# A helical minibinder against a phage head-tail connector protein

A phenylalanine, directly following a tyrosine, marked the binding site on the target, a phage gp6-like head-tail connector protein from Bacillota. A 74-residue minibinder addressed this site with its second and third helices.

Target sequence: MNNEEKKEKLKELVQNNEEISIDKYYSTLEEIGDYESNYKDYMTTAPINVDIELSRLSNSDYELCTALLTMLLREDYFSNGSFEERYSNGQIMPVIERMIELLY

Starting binder sequence: DDEFLRQYRDERHLRAAEAILRFVRRVLRRHRGGSEEERFRLVLKEFEEILDEMAEKFGEDREFLYRVFFRALQ

Structure prediction before any mutation:
Amino acid sequence: MNNEEKKEKLKELVQNNEEISIDKYYSTLEEIGDYESNYKDYMTTAPINVDIELSRLSNSDYELCTALLTMLLREDYFSNGSFEERYSNGQIMPVIERMIELLY
Amino acid sequence: DDEFLRQYRDERHLRAAEAILRFVRRVLRRHRGGSEEERFRLVLKEFEEILDEMAEKFGEDREFLYRVFFRALQ
């Protein structure tokens, strides 16, 4: 999938803010080929401190963004509702927006 | 559901079972258009990708987590 097609898919996530769907995020990442199952290899904290890792976003490359987003998706399996909470706290969309920016 | 979770009385076991049930339901929902065999294969693949994280998070061994996983698929 080329960068223009990836941008279109990621923009769909930004445009559909009405009800958050973690399944939509999973499906989108898998469709564009950017679900980073090895996200732990990109992390700098042990045990992983999600807030510290997210602070790296502003200087991130695309690969780190995919790892950060995957980290957030995986967190919800262990802490039910965390993805929705982080979305409402403004922690999810900046990752998506950075990914779109890096695909220009 | 509540019936599945009632078989787990230990709080640590219950937390792991809740997480695994939620995981299985979400993965199966994402692949509801596939054949039963393909859906099973995909949910098992994804479970094995997160298995070590679950073992660490819940303090449970892999054999216990697999048993819960296969029961949740029933």

All structures were modelled, and computation rather than experiment decided whether a change strengthened, weakened or maintained binding. Each variant carried replacements in the binder and was compared with the template, the best design up to that point.

## The aromatic pair and its surroundings

The first variant changed alanine 19 to valine and lysine 57 to tyrosine. Ala19 had grazed target Tyr77, and Lys57 had rested on target Phe78. The variant came out ahead in the prediction and became the template. Both new side chains packed against Phe78, and binder Arg26 gained contact with Tyr77. More nonpolar cover for these rings probably helped, although neither replacement was tested alone.

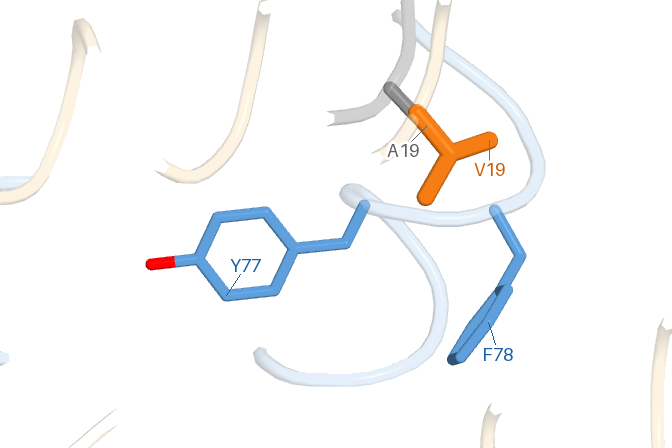
Alanine 19 to valine beside target Tyr77 and Phe78, with the old side chain gray, the new one orange and target residues blue. Here and below, any dashes link polar atoms that lie close in one sampled model; some don't hold up in repeat predictions, and the text doesn't count them.

Glutamate 53 to glutamine was paired with phenylalanine 58 to tyrosine. Glu53 had formed a salt bridge with target Arg74 and a hydrogen bond with Tyr39, while touching Lys40 and Phe78; Phe58 also lay against that last ring. Computed binding went down sharply, and no reliable complex emerged. Glutamine may have kept the cost of burying a polar group without the compensating salt bridge.

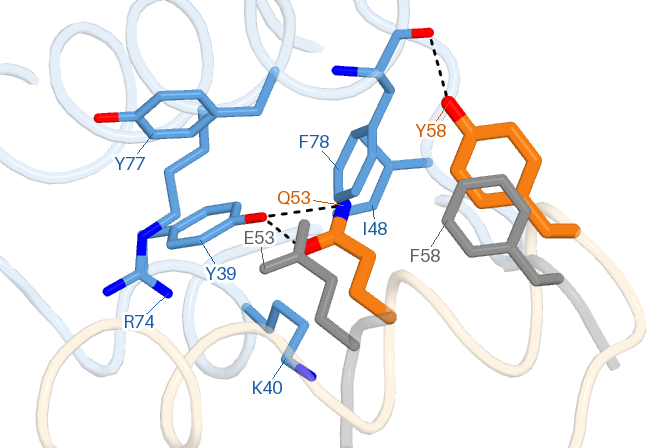
Glutamate 53 to glutamine and phenylalanine 58 to tyrosine, with target Tyr39, Arg74 and Phe78.

Next came arginine 22 to valine, phenylalanine 23 to glutamine and phenylalanine 58 to leucine. Arg22 had hydrogen-bonded to the backbone of target Tyr77 and touched Asn80, while Phe23 and Phe58 covered target Tyr77 and Phe78, respectively. This variant scored far below the template and could not be placed with confidence. Valine cannot make that hydrogen bond, and the aromatic pair probably lost nonpolar cover too.

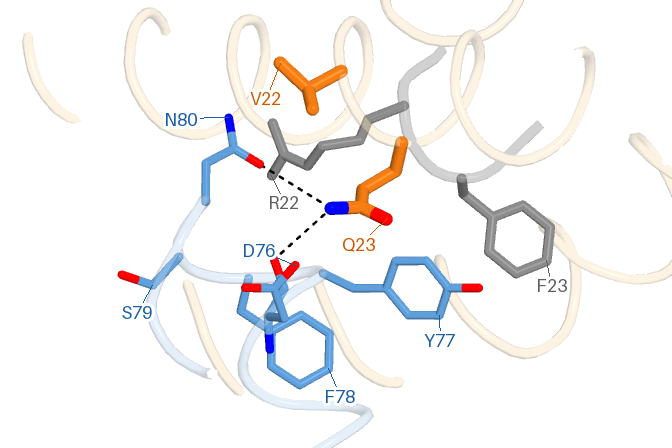
Arginine 22 to valine and phenylalanine 23 to glutamine, near target Tyr77 and Asn80.

## The charged borders

Glutamate 53 to tyrosine accompanied glutamate 56 to aspartate. The two glutamates had formed salt bridges with target Arg74 and Lys40, respectively. The result was a poorer predicted binder with an uncertain position. Tyrosine may have been too bulky for the space, or aspartate too short to reach the lysine.

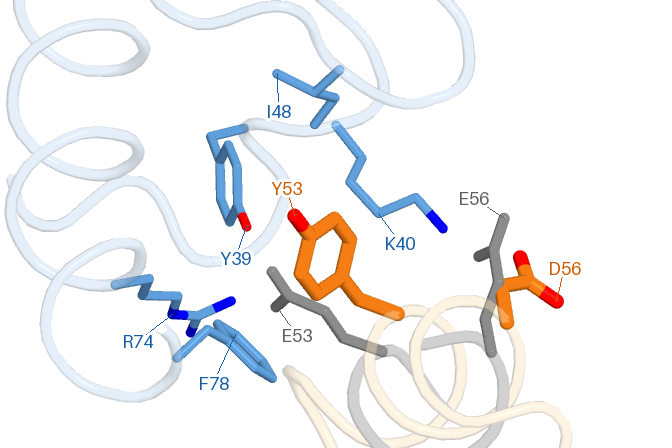
Glutamate 53 to tyrosine and glutamate 56 to aspartate, with target Lys40, Arg74 and Phe78.

Another variant changed arginine 26 to leucine and glutamate 56 to tryptophan. Arg26 had paired with target Asp76 and contacted Tyr77 and Asn80, while Glu56 had paired with target Lys40. The combination was predicted to be harmful, and no dependable model resulted. Trading two salt bridges for sizeable hydrophobic groups may have left the target's charges poorly accommodated.

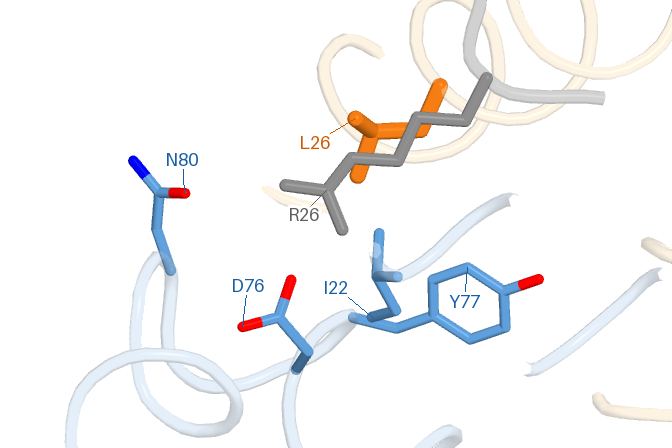
Arginine 26 to leucine, near target Asp76, Tyr77 and Asn80.

Glutamate 53 to glutamine was then combined with glutamate 56 to lysine, altering the partners of target Arg74 and Lys40. The variant came out far behind in the prediction, with no settled binding position. It removed two negative charges and added a positive one opposite basic residues, making repulsion a likely factor.

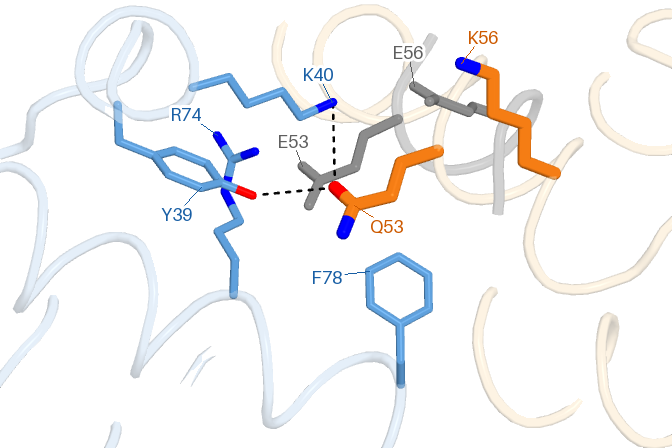
Glutamate 53 to glutamine and glutamate 56 to lysine, facing target Lys40 and Arg74.

Arginine 29 to tyrosine came with glutamate 46 to aspartate. Arg29 had formed a salt bridge with target Asp23, and Glu46 had sat near the like-charged target Glu30. Computed binding went down. Tyr29 only brushed Asp23, Asp46 remained close to Glu30, and binder Arg26 lost its packing on Tyr77. The variant apparently gave up an attraction without relieving the repulsion.

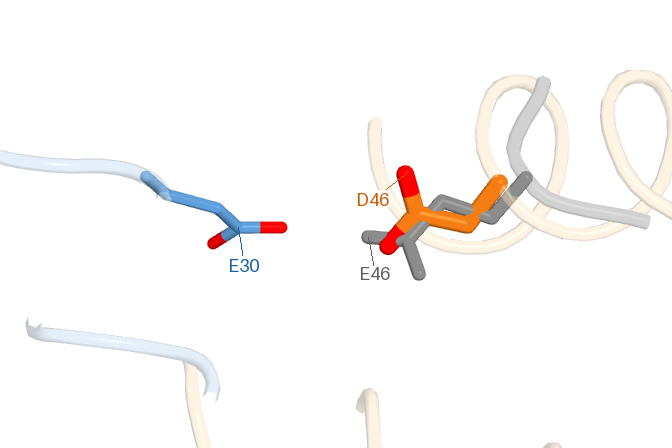
Glutamate 46 to aspartate, beside target Glu30.

The next replacements were arginine 30 to alanine, isoleucine 50 to tyrosine and glutamate 56 to arginine. Arg30 had touched target Asp23 and Tyr26 and paired with Glu30; Ile50 had packed on target Arg74, and Glu56 had paired with Lys40. This was a much poorer predicted binder, lacking a credible complex. Losing salt bridges on both helices offered a plausible explanation.

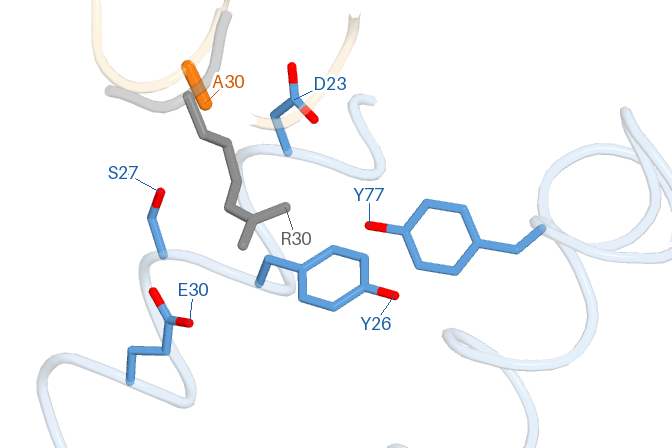
Arginine 30 to alanine, overlaid on the template's pose, with target Asp23, Tyr26 and Glu30.

Arginine 22 to valine, arginine 30 to leucine and phenylalanine 58 to histidine altered contacts with the target's Tyr77 backbone, Glu30 and Phe78, respectively. The variant scored far below the template, and its placement was unreliable. Neither aliphatic residue could supply arginine's polar contacts, and histidine was probably a less suitable neighbor for Phe78.

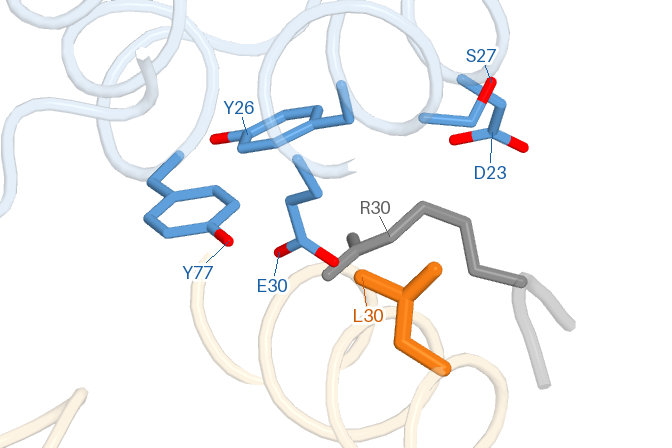
Arginine 30 to leucine, near target Asp23, Tyr26 and Glu30.

A further variant carried arginine 26 to histidine, glutamate 46 to isoleucine and phenylalanine 58 to tyrosine. The old residues had paired with target Asp76, approached Glu30 and packed on Phe78, in that order. Computed binding fell steeply, leaving no trustworthy model. Any relief of repulsion was evidently outweighed, perhaps because the added hydroxyl at position 58 suited its nonpolar surroundings poorly.

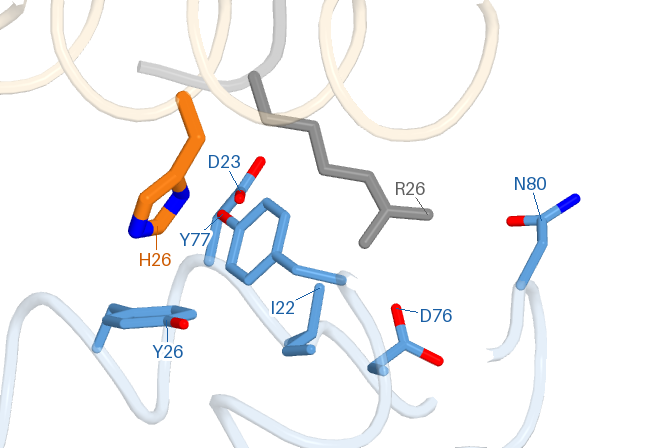
Arginine 26 to histidine, with target Asp76, Tyr77 and Asn80.

## The surface around target Tyr39 and Arg74

Arginine 15 to alanine was combined with glutamate 53 to valine. Arg15 had scarcely reached target Phe78, whereas Glu53 had contacted target Tyr39, Lys40, Arg74 and Phe78. The variant came out far ahead in the prediction and became the template.

Ala15 made no lasting contact, while Val53 packed against target Tyr39, Lys40, Ile48 and Phe78. Binder Glu49 took over the salt bridge with Arg74, and binder Ile50 and Asp52 gained packing on Phe78 and Lys40, respectively. Position 53 therefore seemed to suit a compact nonpolar side chain, which neither glutamine nor tyrosine had offered, although a contribution from Ala15 could not be excluded.

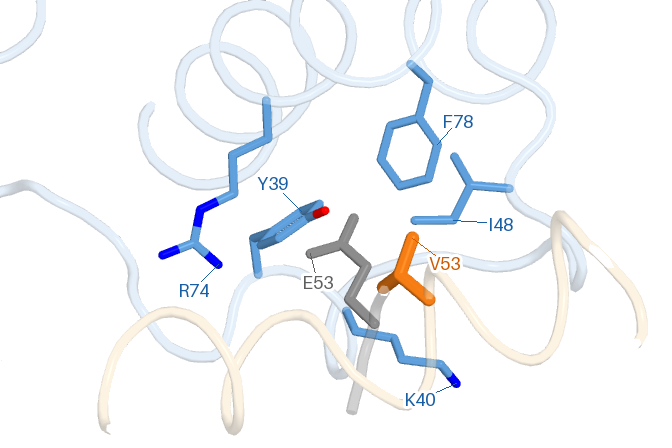
Glutamate 53 to valine, among target Tyr39, Lys40, Ile48, Arg74 and Phe78.

Glutamate 46 to glutamine, glutamate 49 to leucine and tyrosine 57 to arginine followed. Glu46 had lain near target Glu30, Glu49 had touched target Ser37 and paired with Arg74, and Tyr57 had covered target Phe78. The set was predicted to be very harmful and gave no confident placement. It removed both acids that might serve Arg74 and put a charge beside Phe78, either of which could have mattered.

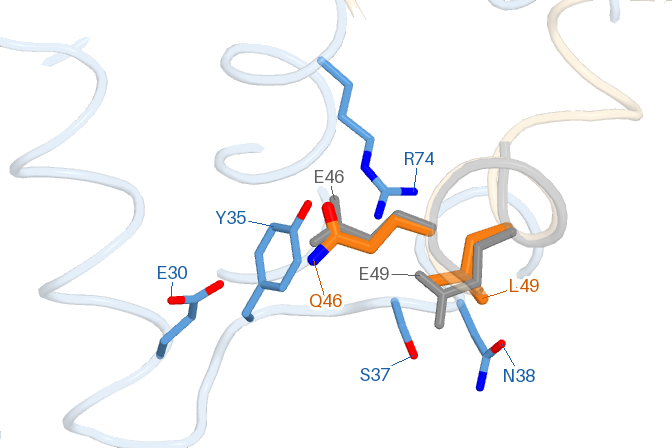
Glutamate 46 to glutamine and glutamate 49 to leucine, overlaid on the template's pose, with target Glu30, Ser37 and Arg74.

The next variant changed valine 19 to serine, arginine 30 to methionine and isoleucine 50 to alanine. Val19 had packed on target Tyr77 and Phe78, and Ile50 on target Arg74 and Phe78; Arg30 had touched target Tyr26 and hydrogen-bonded to Tyr77. It scored far below the template, with no convincing complex. Shrinking two nonpolar side chains probably loosened packing around the rings, and methionine could not keep the hydrogen bond.

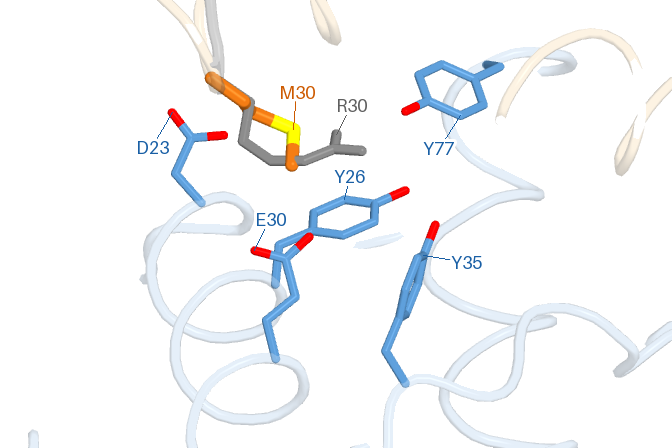
Arginine 30 to methionine, overlaid on the template's pose, near target Tyr26 and Tyr77.

Glutamate 49 to serine and methionine 54 to glutamate altered a partner of target Ser37 and Arg74 and a neighbor of target Phe78, respectively. The variant was a far poorer predicted binder whose position remained unresolved. Burying a carboxylate against the phenyl ring was a likely cost, though it could not be separated from the lost salt bridge.

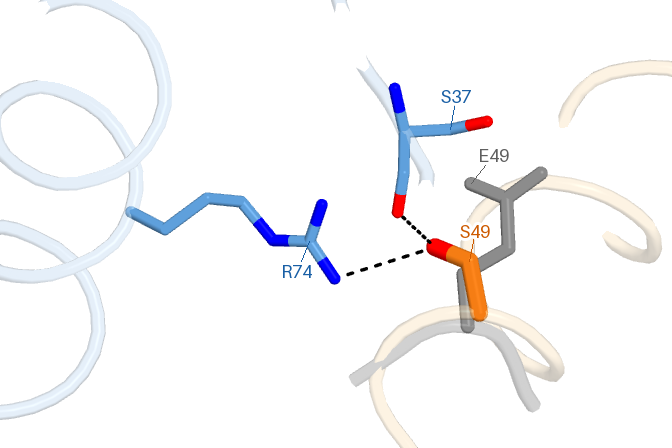
Glutamate 49 to serine, with target Ser37 and Arg74.

## The rim and the contacts around target Tyr77

Arginine 29 to alanine was tested with glutamate 56 to phenylalanine. Arg29 had no steady contact in this template, while Glu56 had paired with target Lys40 and touched Pro47. The variant came out behind in the prediction. Ala29 stayed clear of the target, and Phe56 packed on target Ala46 and Pro47. Binder Glu46 exchanged its proximity to Glu30 for bonds with target Arg74 and Tyr77. These gains apparently did not repay the lost Lys40 salt bridge.

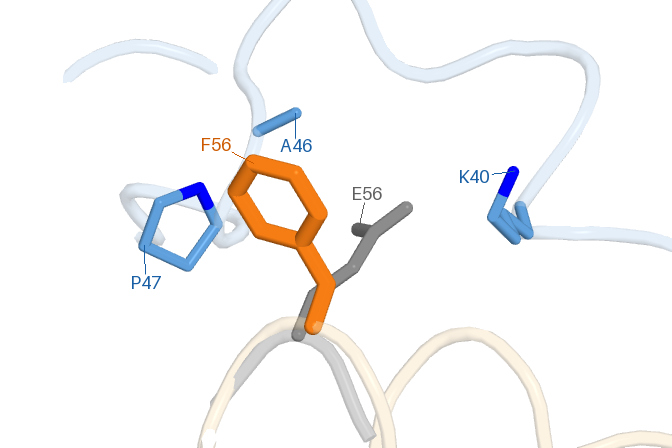
Glutamate 56 to phenylalanine, with target Lys40, Ala46 and Pro47.

Arginine 30 to phenylalanine was paired with methionine 54 to tyrosine. Arg30 had contacted target Tyr26 and Tyr77, and Met54 had packed on target Phe78. Computed binding dropped markedly, and the complex could not be modelled reliably. Rigid rings may have fitted badly where flexible chains had lain.

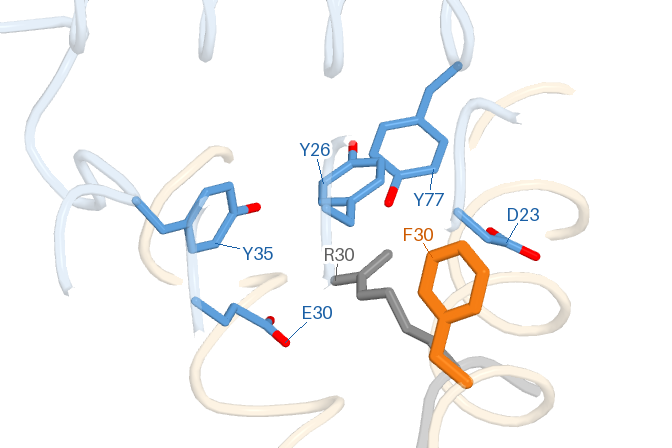
Arginine 30 to phenylalanine, overlaid on the template's pose, near target Tyr26 and Tyr77.

Phenylalanine 23 to valine, arginine 26 to serine and glutamate 49 to glycine came together. Phe23 and Arg26 had packed on target Tyr77, with Arg26 also bonding to Asp76 and Asn80; Glu49 had touched target Ser37 and paired with Arg74. This was a better predicted binder, and it became the template.

Val23 and Ser26 both packed on Tyr77, and the Gly49 backbone hydrogen-bonded to Arg74. Binder Glu46 no longer lay close to target Glu30, instead pairing with Arg74 and hydrogen-bonding to Tyr77. Binder Arg30 regained contact with target Asp23, while Arg22 lost its packing on Asn80. Smaller side chains may have let the helices settle more closely, but no single replacement could be credited.

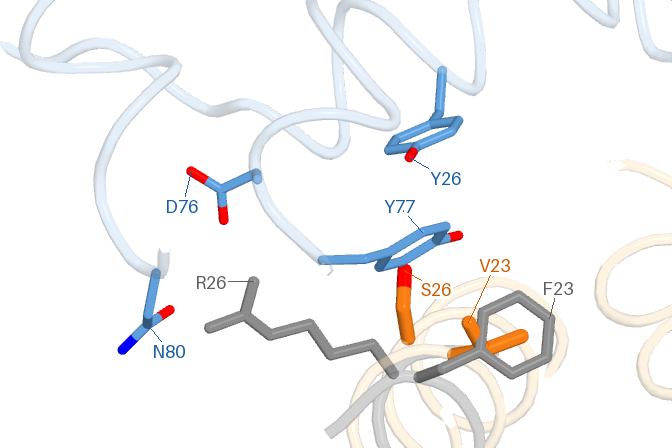
Arginine 26 to serine and phenylalanine 23 to valine, with target Asp76, Tyr77 and Asn80.

Valine 19 to methionine, arginine 22 to alanine and arginine 30 to methionine all altered neighbors of target Tyr77. Val19 had also touched target Phe78, and Arg30 had contacted target Asp23, Tyr26 and Glu30. The variant scored far below the template and had no dependable placement. Losing both arginines' hydrogen bonds to Tyr77, along with the Glu30 salt bridge, probably contributed.

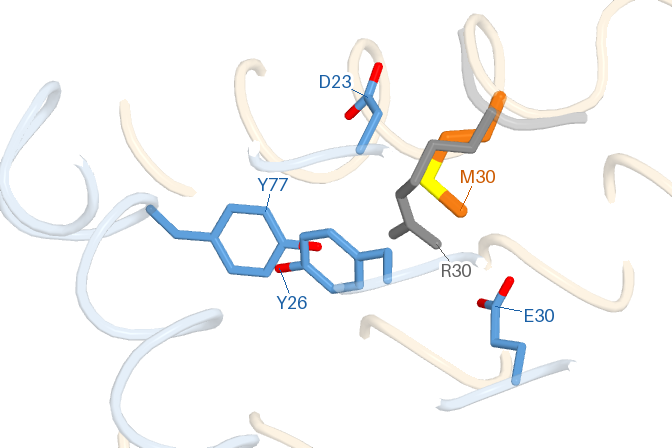
Arginine 30 to methionine, overlaid on the template's pose, with target Asp23, Tyr26, Glu30 and Tyr77.

Glycine 49 to tryptophan accompanied isoleucine 50 to methionine. Gly49 had bonded to target Arg74 through its backbone, and Ile50 had packed on target Arg74 and Phe78. The pair was predicted to be harmless but brought no clear gain, so the template stayed. Trp49 lay against target Ser37 and Asn38, and Met50 touched target Tyr39, Arg74, Tyr77 and Phe78. Broader packing may have offset the lost hydrogen bond.

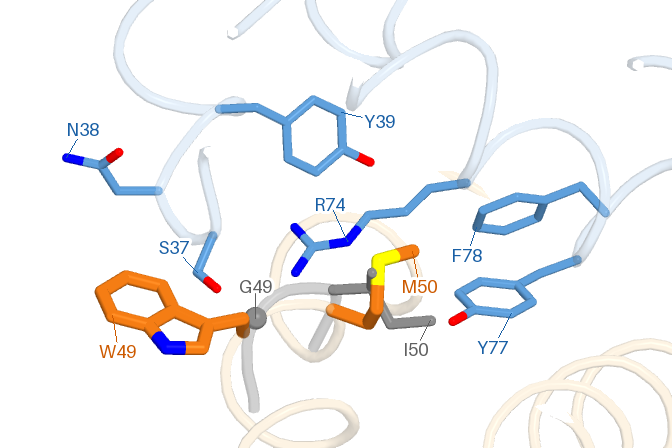
Glycine 49 to tryptophan and isoleucine 50 to methionine, with target Ser37, Asn38, Tyr39, Arg74, Tyr77 and Phe78.

## The interface as a whole

The best design retained the replacements to Ala15, Val19, Val23, Ser26, Gly49, Val53 and Tyr57. It was a far better predicted binder than the start, with a confidently modelled interface.

Final binder sequence: DDEFLRQYRDERHLAAAEVILRVVRSVLRRHRGGSEEERFRLVLKEFEGILDVMAEYFGEDREFLYRVFFRALQ

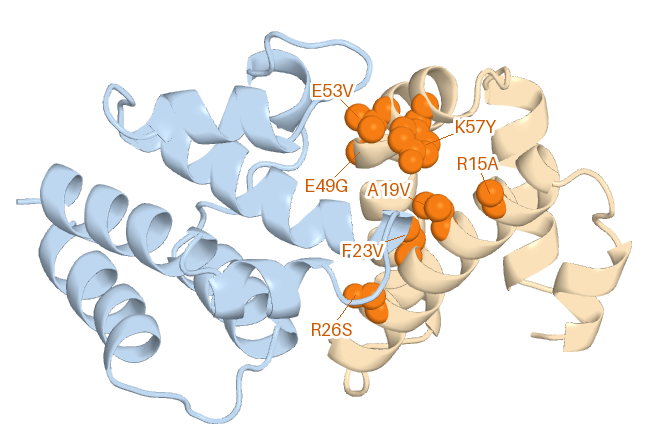
The final complex, with the target pale blue, the binder pale orange and side chains differing from the start as orange spheres.

The predictions favored enclosing target Phe78 with nonpolar or aromatic binder side chains: Val19, Ile50, Val53, Met54, Tyr57 and Phe58. Compact valine suited position 53, while small residues at 23 and 26 sufficed beside target Tyr77. Position 49 accepted either glycine or, alongside Met50, tryptophan.

Around this core, they favored binder Arg22 for the target's Tyr77 backbone, Arg29 and Arg30 facing target Asp23 and Glu30, and Glu46 and Glu56 opposite target Arg74 and Lys40. Every variant that replaced binder Arg22, Arg30, Met54, Glu56 or Phe58 came out behind, though always with other replacements present. On this evidence, the predictions argued against putting charges on Phe78, placing basic residues opposite Lys40, or exchanging the arginines at 22 and 30 for hydrophobic residues.